# Changing an antibody Fv against a MoaD/ThiS family protein

The target, a MoaD/ThiS family protein from a Bacillota bacterium: MARIVLHLTLRKHAEEKEIELSLQEPMPLLGFLASRQIPADQVGLVVRNGRWEDKNTCLIHNDDRIELFPFLQGG

The starting Fv, with heavy (HC) and light (LC) chains each numbered sequentially: VH: QVQLQQSGAELVKPGASVKLSCKASGYNIMYGFMQWVKQRPGQGLEWIGEILAIPDRVNYNQKFKGKATLTVDTSSSTAYMQLSSLTSEDSAVYYCANQIEKSYYWGQGTTLTVSS VL: DVVMTQTPLSLPVSLGDQASISCRSSQSLVESNGNNRLHWYLQKPGQSPKLLIYKASNRASGVPDRFSGSGSGTDFTLKISRVEAEDLGVYFCSQDLTLPITFGGGTKLEIK

The predicted pose of the binder on its target:
């Protein structure tokens, strides 16, 4: 099972702390966001399996843990 | 562009503590893990740990737990590493480094000398 | 901890020679997406390390094409096709698949 964790203000897009996906094939993160009606421009940081990942090229594999953080504009 | 500016050299006595700083410019310090790395003269590199400012996640190399404490002040865009109970084994150059997107940036290093 | 073993420890060369540096990890560095999380850095005298190669074979921005990385799993190689004076220094491999992040012991490339 892939696990998607929404942090901070992104939690408004799901009632559960973690969203679980059973994936037969890798899924683009952007495709997941669209399917959940989560605006991609609200996602600022993607952490895949504890490491930084490019939001636009990230593929979700089964058994991945993906953490999504909101876009935080400094200054 | 992206720059990591570290604090200046420190000369301290055994048993003291020191707080080293790493100021980020050209990007928002909240985006990415700030890494800390130790290098003793003529030695290899040792990873001390990393910090992600939001949600304030810190991962330590077990070897440095209790020795190093990592923090970030997002308002000043500055990462800190406090080293406690200093001994001569702590004399080294310390680097901060950060992966920003597909690039990896290193500070210039801070030399710490622990001498009685 | 993943142990990174570099060979040789010292590599004396003449300018224009080909150089080859080996890095071996105690565990596979292949992540779920097929990438190898193995990176190469060059630290020139008096400088901080700089990234040369990321994910085993990708040159970082501004790195000349005489540098190439290869390998997969546990065995990796950095090659310099024609050594220039600016290439001298200490080369480190590193893995960031598993914490703690670990580094090889370094290979000093020097003029003989």

Every structure and binding outcome here is a computed prediction, not a measurement.

## HC Phe52 and LC Asp31

Q: With phenylalanine in place of HC Leu52 and aspartate in place of LC Glu31, predicted binding stays about the same. True or false?

A: False; it is far better, making this the incumbent. The pose shifts. HC Leu52 grazed the target's Leu45 and Phe69, whereas phenylalanine grazes Val47, Gly50 and Glu67. LC Asp31 gives up a salt bridge to target Arg48 and sits near like-charged Glu53.

Neither looks like a gain, so the benefit may lie in repacking nearby. HC Tyr27 replaces HC Met30 against target Leu72, and the methionine moves to target Leu8. HC Tyr31 trades the target's Phe71 and a hydrogen bond to Leu72's backbone for Phe69.

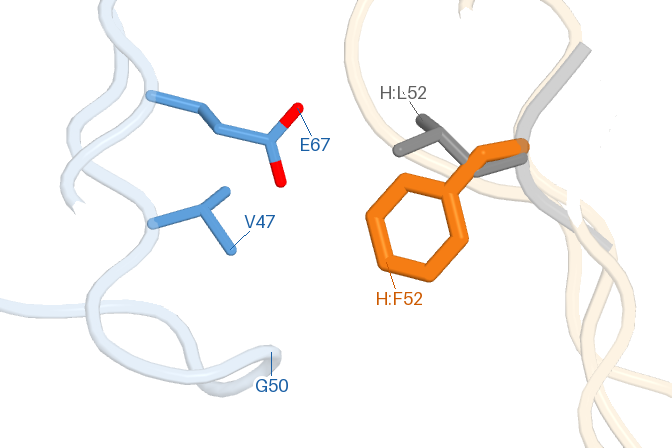
Phenylalanine (orange) in place of HC Leu52 (gray, overlaid on the new pose), with target Val47, Gly50 and Glu67 (blue). In every panel, a dashed line is a polar contact in that particular model; some don't hold up in repeat predictions, and the text doesn't count them.

## HC Val55 and HC Lys101

Q: Is the predicted effect of valine in place of HC Pro55 and lysine in place of HC Glu101 positive, negative or null?

A: Negative, so the incumbent stays. Valine packs against target Phe69, where proline only skimmed other residues. Position 101, in the third HC loop, swaps target Phe71 for Trp52. HC Tyr27, Met30 and Tyr31 lose their recently gained contacts, which may outweigh new packing by HC Phe52.

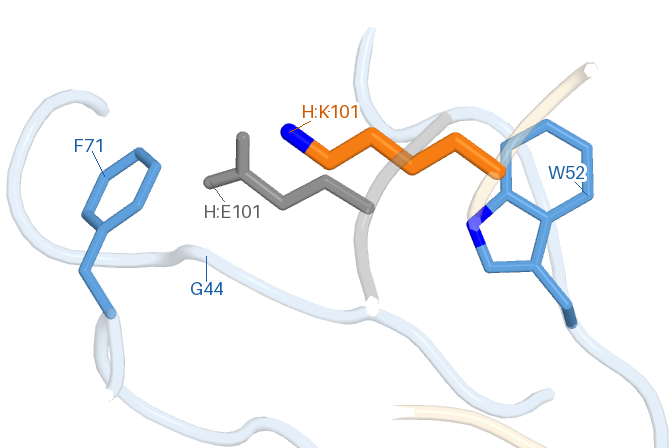
Lysine in place of HC Glu101, with target Trp52 and Phe71.

## HC Met99 and LC Ser33

Q: Is methionine in place of HC Gln99, with serine in place of LC Asn33, favourable or unfavourable in the model?

A: Unfavourable. Methionine lies against target Trp52 just as glutamine did. LC Asn33, however, packed on the target's Leu59 and hydrogen-bonded to its backbone and to His61. The shorter serine makes only glancing contact, the likelier source of the loss.

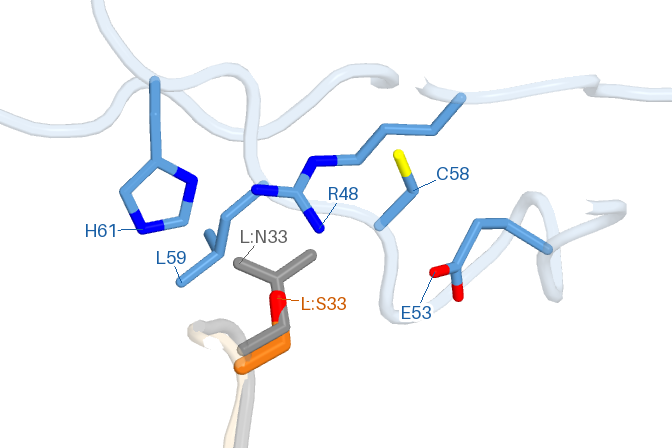
Serine in place of LC Asn33, with target Arg48, Leu59 and His61.

## HC Glu32 and LC Ile99

Q: Glutamate in place of HC Gly32 and isoleucine in place of LC Leu99 leave predicted binding about level. True or false?

A: False; it is worse. Glycine brushed the target's Leu45 and Phe69, while glutamate finds no stable partner. LC position 99 grazes target Arg51 either way. Despite new contacts elsewhere, HC Tyr27, Met30 and Tyr31 each lose packing, suggesting that a side chain at HC 32 disturbs their loop.

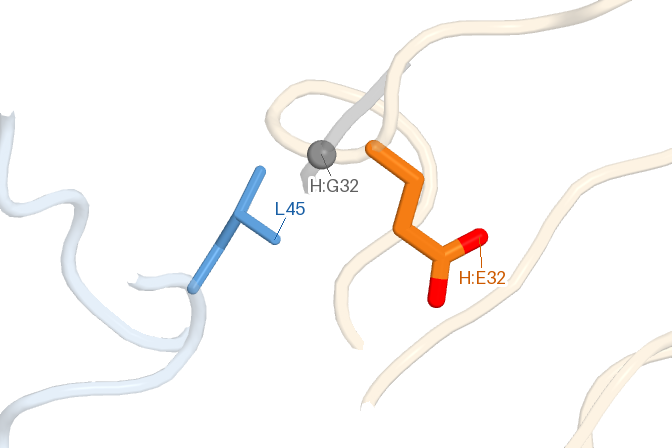
Glutamate in place of HC Gly32 near target Leu45, with the old binder overlaid on the new pose.

## HC Glu27 and LC Arg31

Q: What is the expected effect of glutamate in place of HC Tyr27 and arginine in place of LC Asp31?

A: Strongly negative. The model cannot place this candidate reliably, so explanations rest on the old contacts. Glutamate would be a poor substitute for the ring against hydrophobic target Leu72. Arginine might complement the target's Glu53, but its positive Arg48 is also nearby.

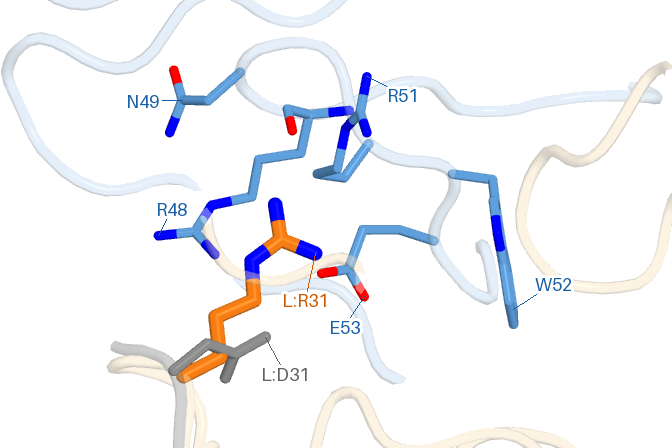
Arginine in place of LC Asp31, overlaid on the incumbent's pose, with target Arg48, Arg51 and Glu53.

## HC Ser28 and LC His54

Q: Is serine in place of HC Asn28, with histidine in place of LC Tyr54, predicted to be favourable or unfavourable?

A: Favourable, and both changes carry forward. Serine skims target Leu8 as asparagine did. Histidine, in the framework, keeps a ring against target Trp52. HC Tyr31 adds packing on target Leu8, but otherwise the contacts say little about why.

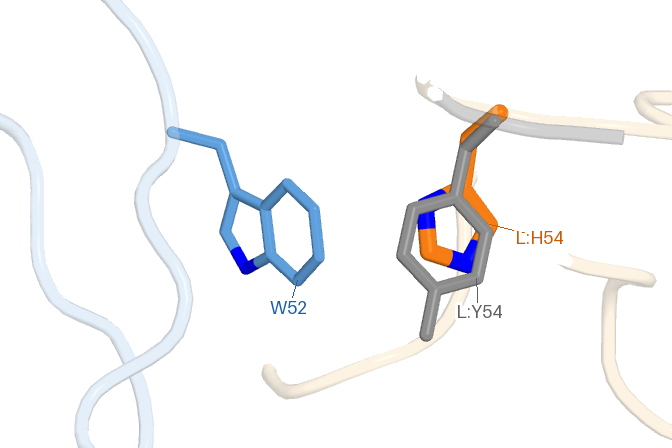
Histidine in place of LC Tyr54, with target Trp52.

## HC Lys101 and LC Thr32

Q: With lysine in place of HC Glu101 and threonine in place of LC Ser32, modelled binding matches the incumbent's. True or false?

A: False; it is far worse. In this incumbent, HC Glu101 packs against the target's Phe71 and Leu72 and hydrogen-bonds to the latter's backbone. Lysine merely brushes Phe71, and HC Tyr31 leaves target Leu8. Threonine keeps the hydrogen bond to target Arg48 and its backbone adds one to His61, so suspicion falls on lysine.

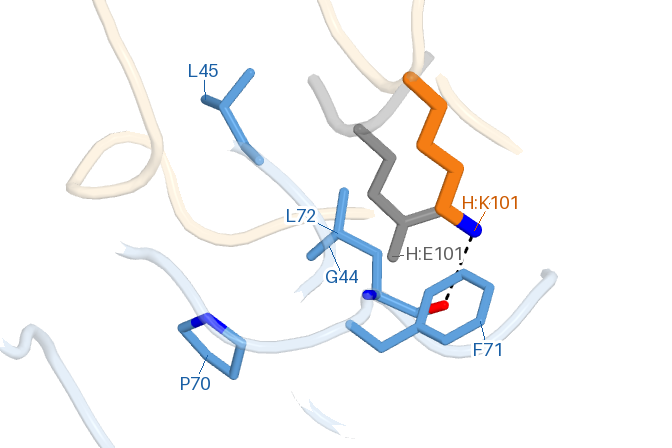
Lysine in place of HC Glu101, with target Pro70, Phe71 and Leu72.

## HC Val55 and HC Lys101 on the current incumbent

Q: What effect is now predicted for valine in place of HC Pro55 and lysine in place of HC Glu101?

A: A large negative one, with no trustworthy pose. Proline had no consistent target contact to lose, though its rigidity may shape the loop. Lysine cannot accept hydrogen bonds as glutamate does, so it would probably forfeit the link to target Leu72.

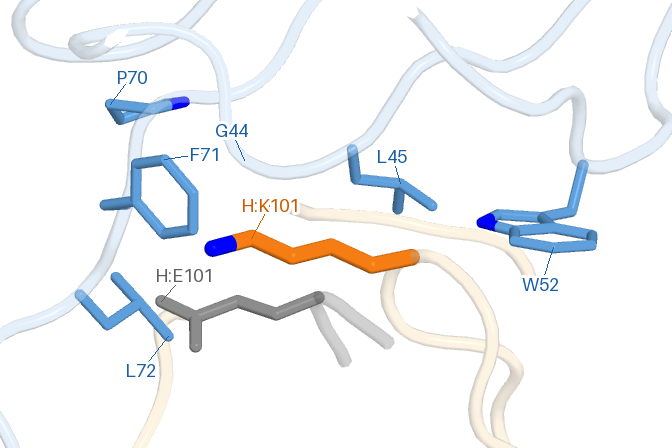
Lysine in place of HC Glu101, overlaid on the incumbent's pose, with target Trp52, Phe71 and Leu72.

## HC Lys101 and LC Glu96

Q: Is lysine in place of HC Glu101, with glutamate in place of LC Asp96, favourable or unfavourable for predicted binding?

A: Very unfavourable, and the pose is again uncertain. LC Asp96 rested against target Arg51; glutamate keeps the charge but adds length. The recurring lysine is the obvious suspect, although it is never tested alone.

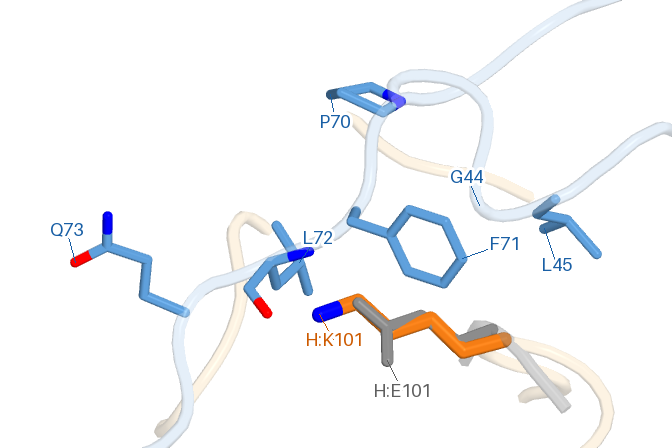
Lysine in place of HC Glu101, overlaid on the incumbent's pose, with target Phe71, Leu72 and Gln73.

## HC Tyr50 and HC Val54

Q: Tyrosine in place of HC Glu50 and valine in place of HC Ile54 make little difference to predicted binding. True or false?

A: False; it is far worse. Glutamate formed a salt bridge with target Arg51, while uncharged tyrosine packs on target Gly50 instead. Valine, like isoleucine, only grazes target His7. New LC contacts with the target's His61 and Arg51 apparently cannot replace the charge pair.

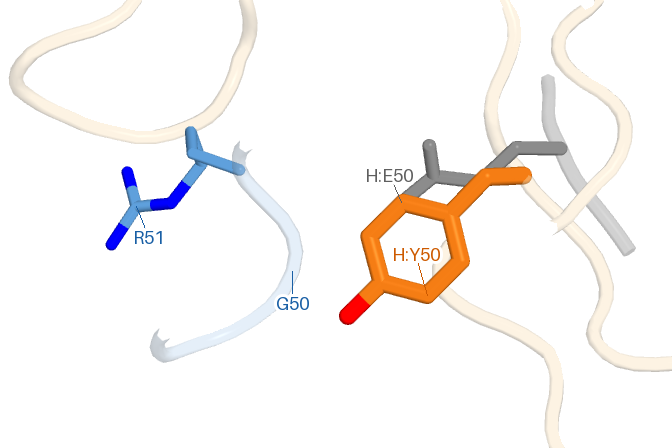
Tyrosine in place of HC Glu50, with target Gly50 and Arg51.

## LC Ser55 and LC Thr96

Q: Is the computed effect of serine in place of LC Lys55 and threonine in place of LC Asp96 positive, negative or null?

A: Strongly negative, with no dependable pose. Lysine lay against target Trp52, which serine may be too short to reach. Threonine removes a negative charge beside target Arg51. Either could matter.

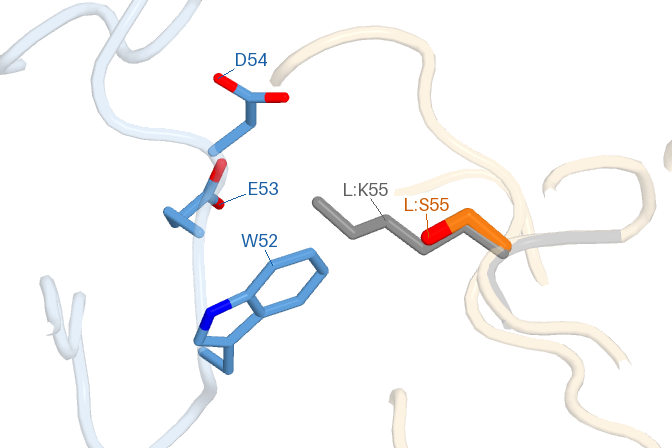
Serine in place of LC Lys55, overlaid on the incumbent's pose, with target Trp52, Glu53 and Asp54.

## HC Val33 and HC Asn54

Q: Is valine in place of HC Phe33, with asparagine in place of HC Ile54, expected to be favourable or unfavourable?

A: Favourable, and this becomes the incumbent. Phenylalanine packed on target Val47, whereas valine only brushes it and Gly50. Asparagine keeps a light touch on target His7 and adds one on Glu67. HC Phe52 now packs against target Gly50, and LC Asn33 hydrogen-bonds to target Glu53. Smaller or more polar side chains may let their neighbours settle in.

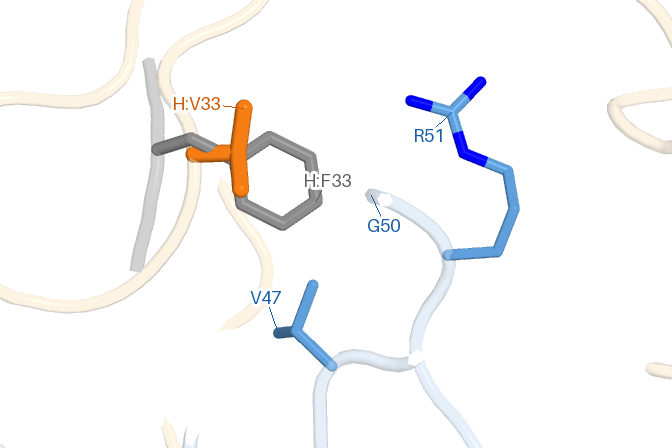
Valine in place of HC Phe33, with target Val47, Gly50 and Arg51.

## HC Ile54 and LC Tyr54

Q: With isoleucine in place of HC Asn54 and tyrosine in place of LC His54, modelled binding is about equal. True or false?

A: False; it is far worse. Both restored starting residues touch the same target partners: His7 and Glu67 for HC 54, Trp52 for LC 54. Target Glu53 loses its hydrogen bond with LC Asn33 but gains salt bridges with LC Arg37 and Lys55. These contacts do not explain so large a drop.

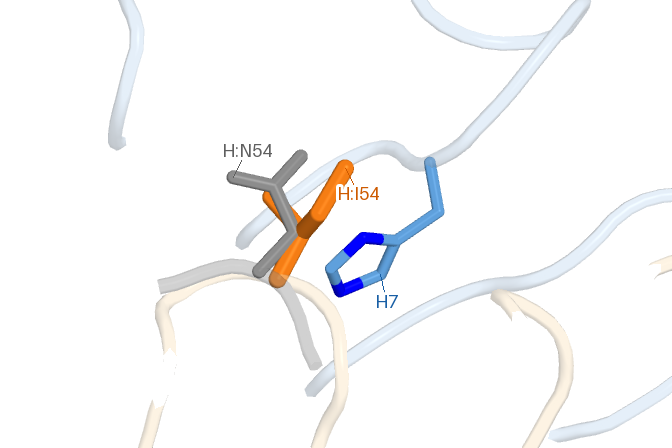
Isoleucine in place of HC Asn54, with target His7.

## HC Leu32 and HC His57

Q: What effect is predicted for leucine in place of HC Gly32 and histidine in place of HC Arg57?

A: A strongly negative one, leaving the pose unresolved. Arginine packed against like-charged target Arg65 and formed a salt bridge with target Glu67, which shorter, mostly neutral histidine is unlikely to keep. Leucine may also crowd glycine's spot beside the target's Leu45 and Phe69.

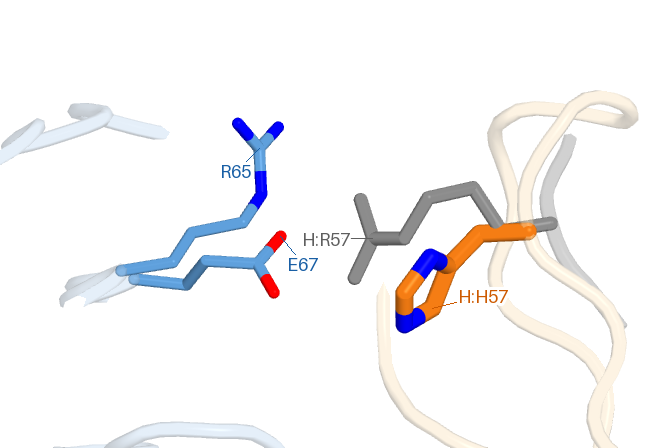
Histidine in place of HC Arg57, overlaid on the incumbent's pose, with target Arg65 and Glu67.

## HC Leu28 and LC Trp33

Q: Is leucine in place of HC Ser28, with tryptophan in place of LC Asn33, favourable or unfavourable in the prediction?

A: Very unfavourable, and no reliable pose emerges. Serine only grazed target Leu8. Asparagine hydrogen-bonded to the target's Glu53, His61 and Leu59 backbone, a network that a bulky indole probably cannot reproduce.

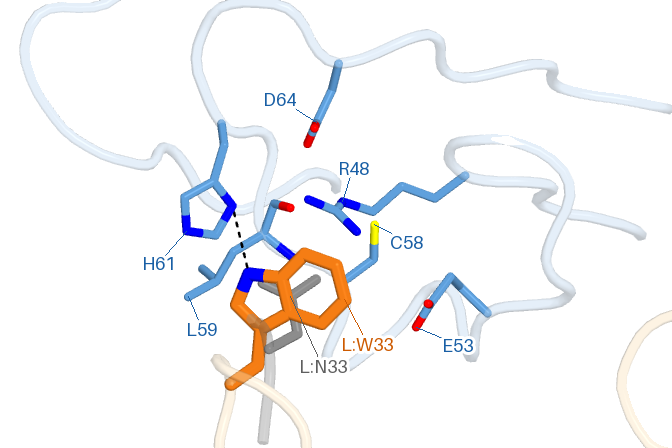
Tryptophan in place of LC Asn33, with target Glu53, Leu59 and His61.

## HC Asp50 and HC Glu55

Q: Aspartate in place of HC Glu50 and glutamate in place of HC Pro55 leave expected binding unchanged. True or false?

A: False; it is worse. Aspartate loses the salt bridge to target Arg51, suggesting that reach matters as well as charge. Proline only skimmed target Arg65; glutamate forms a salt bridge with it and packs on target His7, but sits near like-charged Glu67. LC Asn33 also loses its bond to target Glu53.

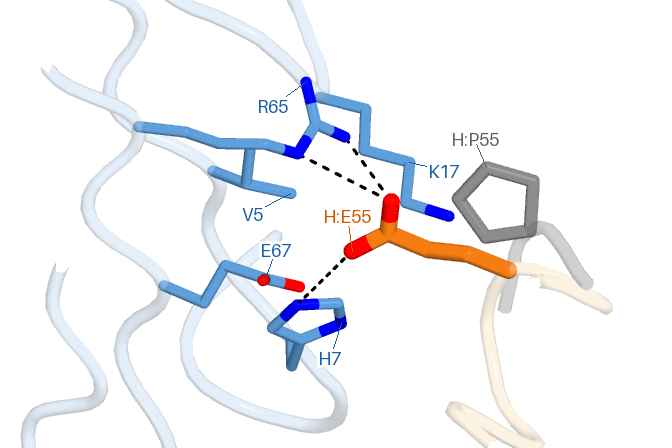
Glutamate in place of HC Pro55, with target His7, Arg65 and Glu67.

## HC Lys50 and LC Phe33

Q: Is the modelled effect of lysine in place of HC Glu50 and phenylalanine in place of LC Asn33 positive, negative or null?

A: Strongly negative, without a credible pose. Lysine would face target Arg51 with a like charge, and phenylalanine's ring cannot make asparagine's hydrogen bonds. Both plausibly contribute.

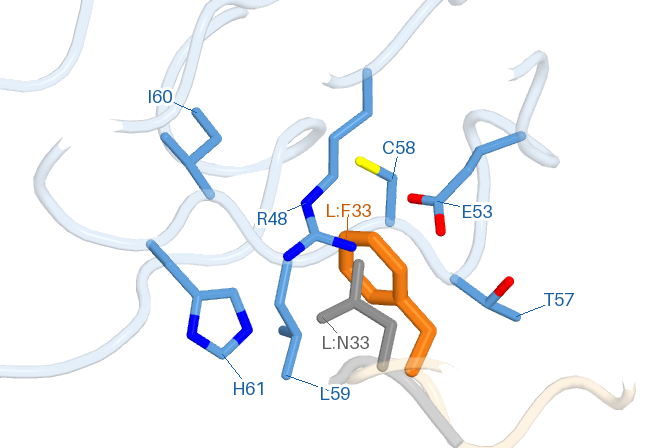
Phenylalanine in place of LC Asn33, overlaid on the incumbent's pose, with target Glu53, Leu59 and His61.

## The final design

The best design carries HC Ser28, Val33, Phe52 and Asn54, plus LC Asp31 and His54. It has a confidently modelled interface and is predicted to bind far better than the start.

Its sequence: VH: QVQLQQSGAELVKPGASVKLSCKASGYSIMYGVMQWVKQRPGQGLEWIGEIFANPDRVNYNQKFKGKATLTVDTSSSTAYMQLSSLTSEDSAVYYCANQIEKSYYWGQGTTLTVSS VL: DVVMTQTPLSLPVSLGDQASISCRSSQSLVDSNGNNRLHWYLQKPGQSPKLLIHKASNRASGVPDRFSGSGSGTDFTLKISRVEAEDLGVYFCSQDLTLPITFGGGTKLEIK

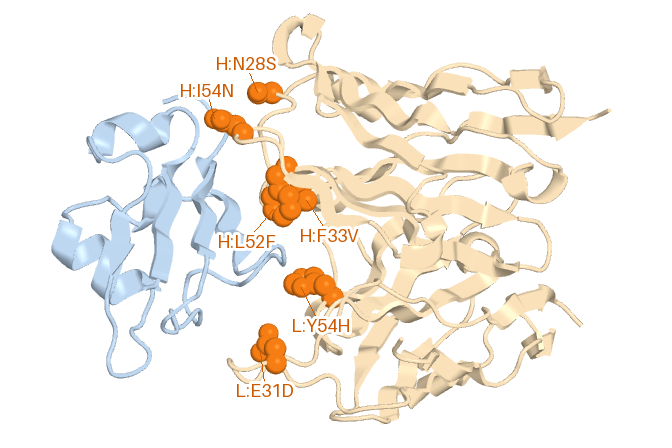
The final complex, with the target pale blue, the binder pale orange and changed side chains as orange spheres.

## What this target wants

Changes always come in pairs here, so preferences at single positions are inferences.

The predictions favour aromatic and hydrophobic packing from the first HC loop: Tyr27 on target Leu72, Met30 on target Leu8, and Tyr31 across the target's Leu45, Phe69, Pro70 and Leu72. HC Phe52 covers target Gly50, while HC Gln99 and LC His54 lie against target Trp52.

Polar partners appear to need the right charge and reach: HC Glu50 for target Arg51, HC Arg57 for target Glu67, and HC Glu101 for the backbone of target Leu72. Small polar residues suit the first LC loop, where Ser32 bonds to target Arg48 and Asn33 links the target's Glu53, Leu59 and His61.

The predictions argue against lysine at HC 101, a side chain at HC 32, and replacing HC Glu50 or LC Asn33. They also favour keeping HC Pro55, LC Asp96 and the pairing of HC Asn54 with LC His54.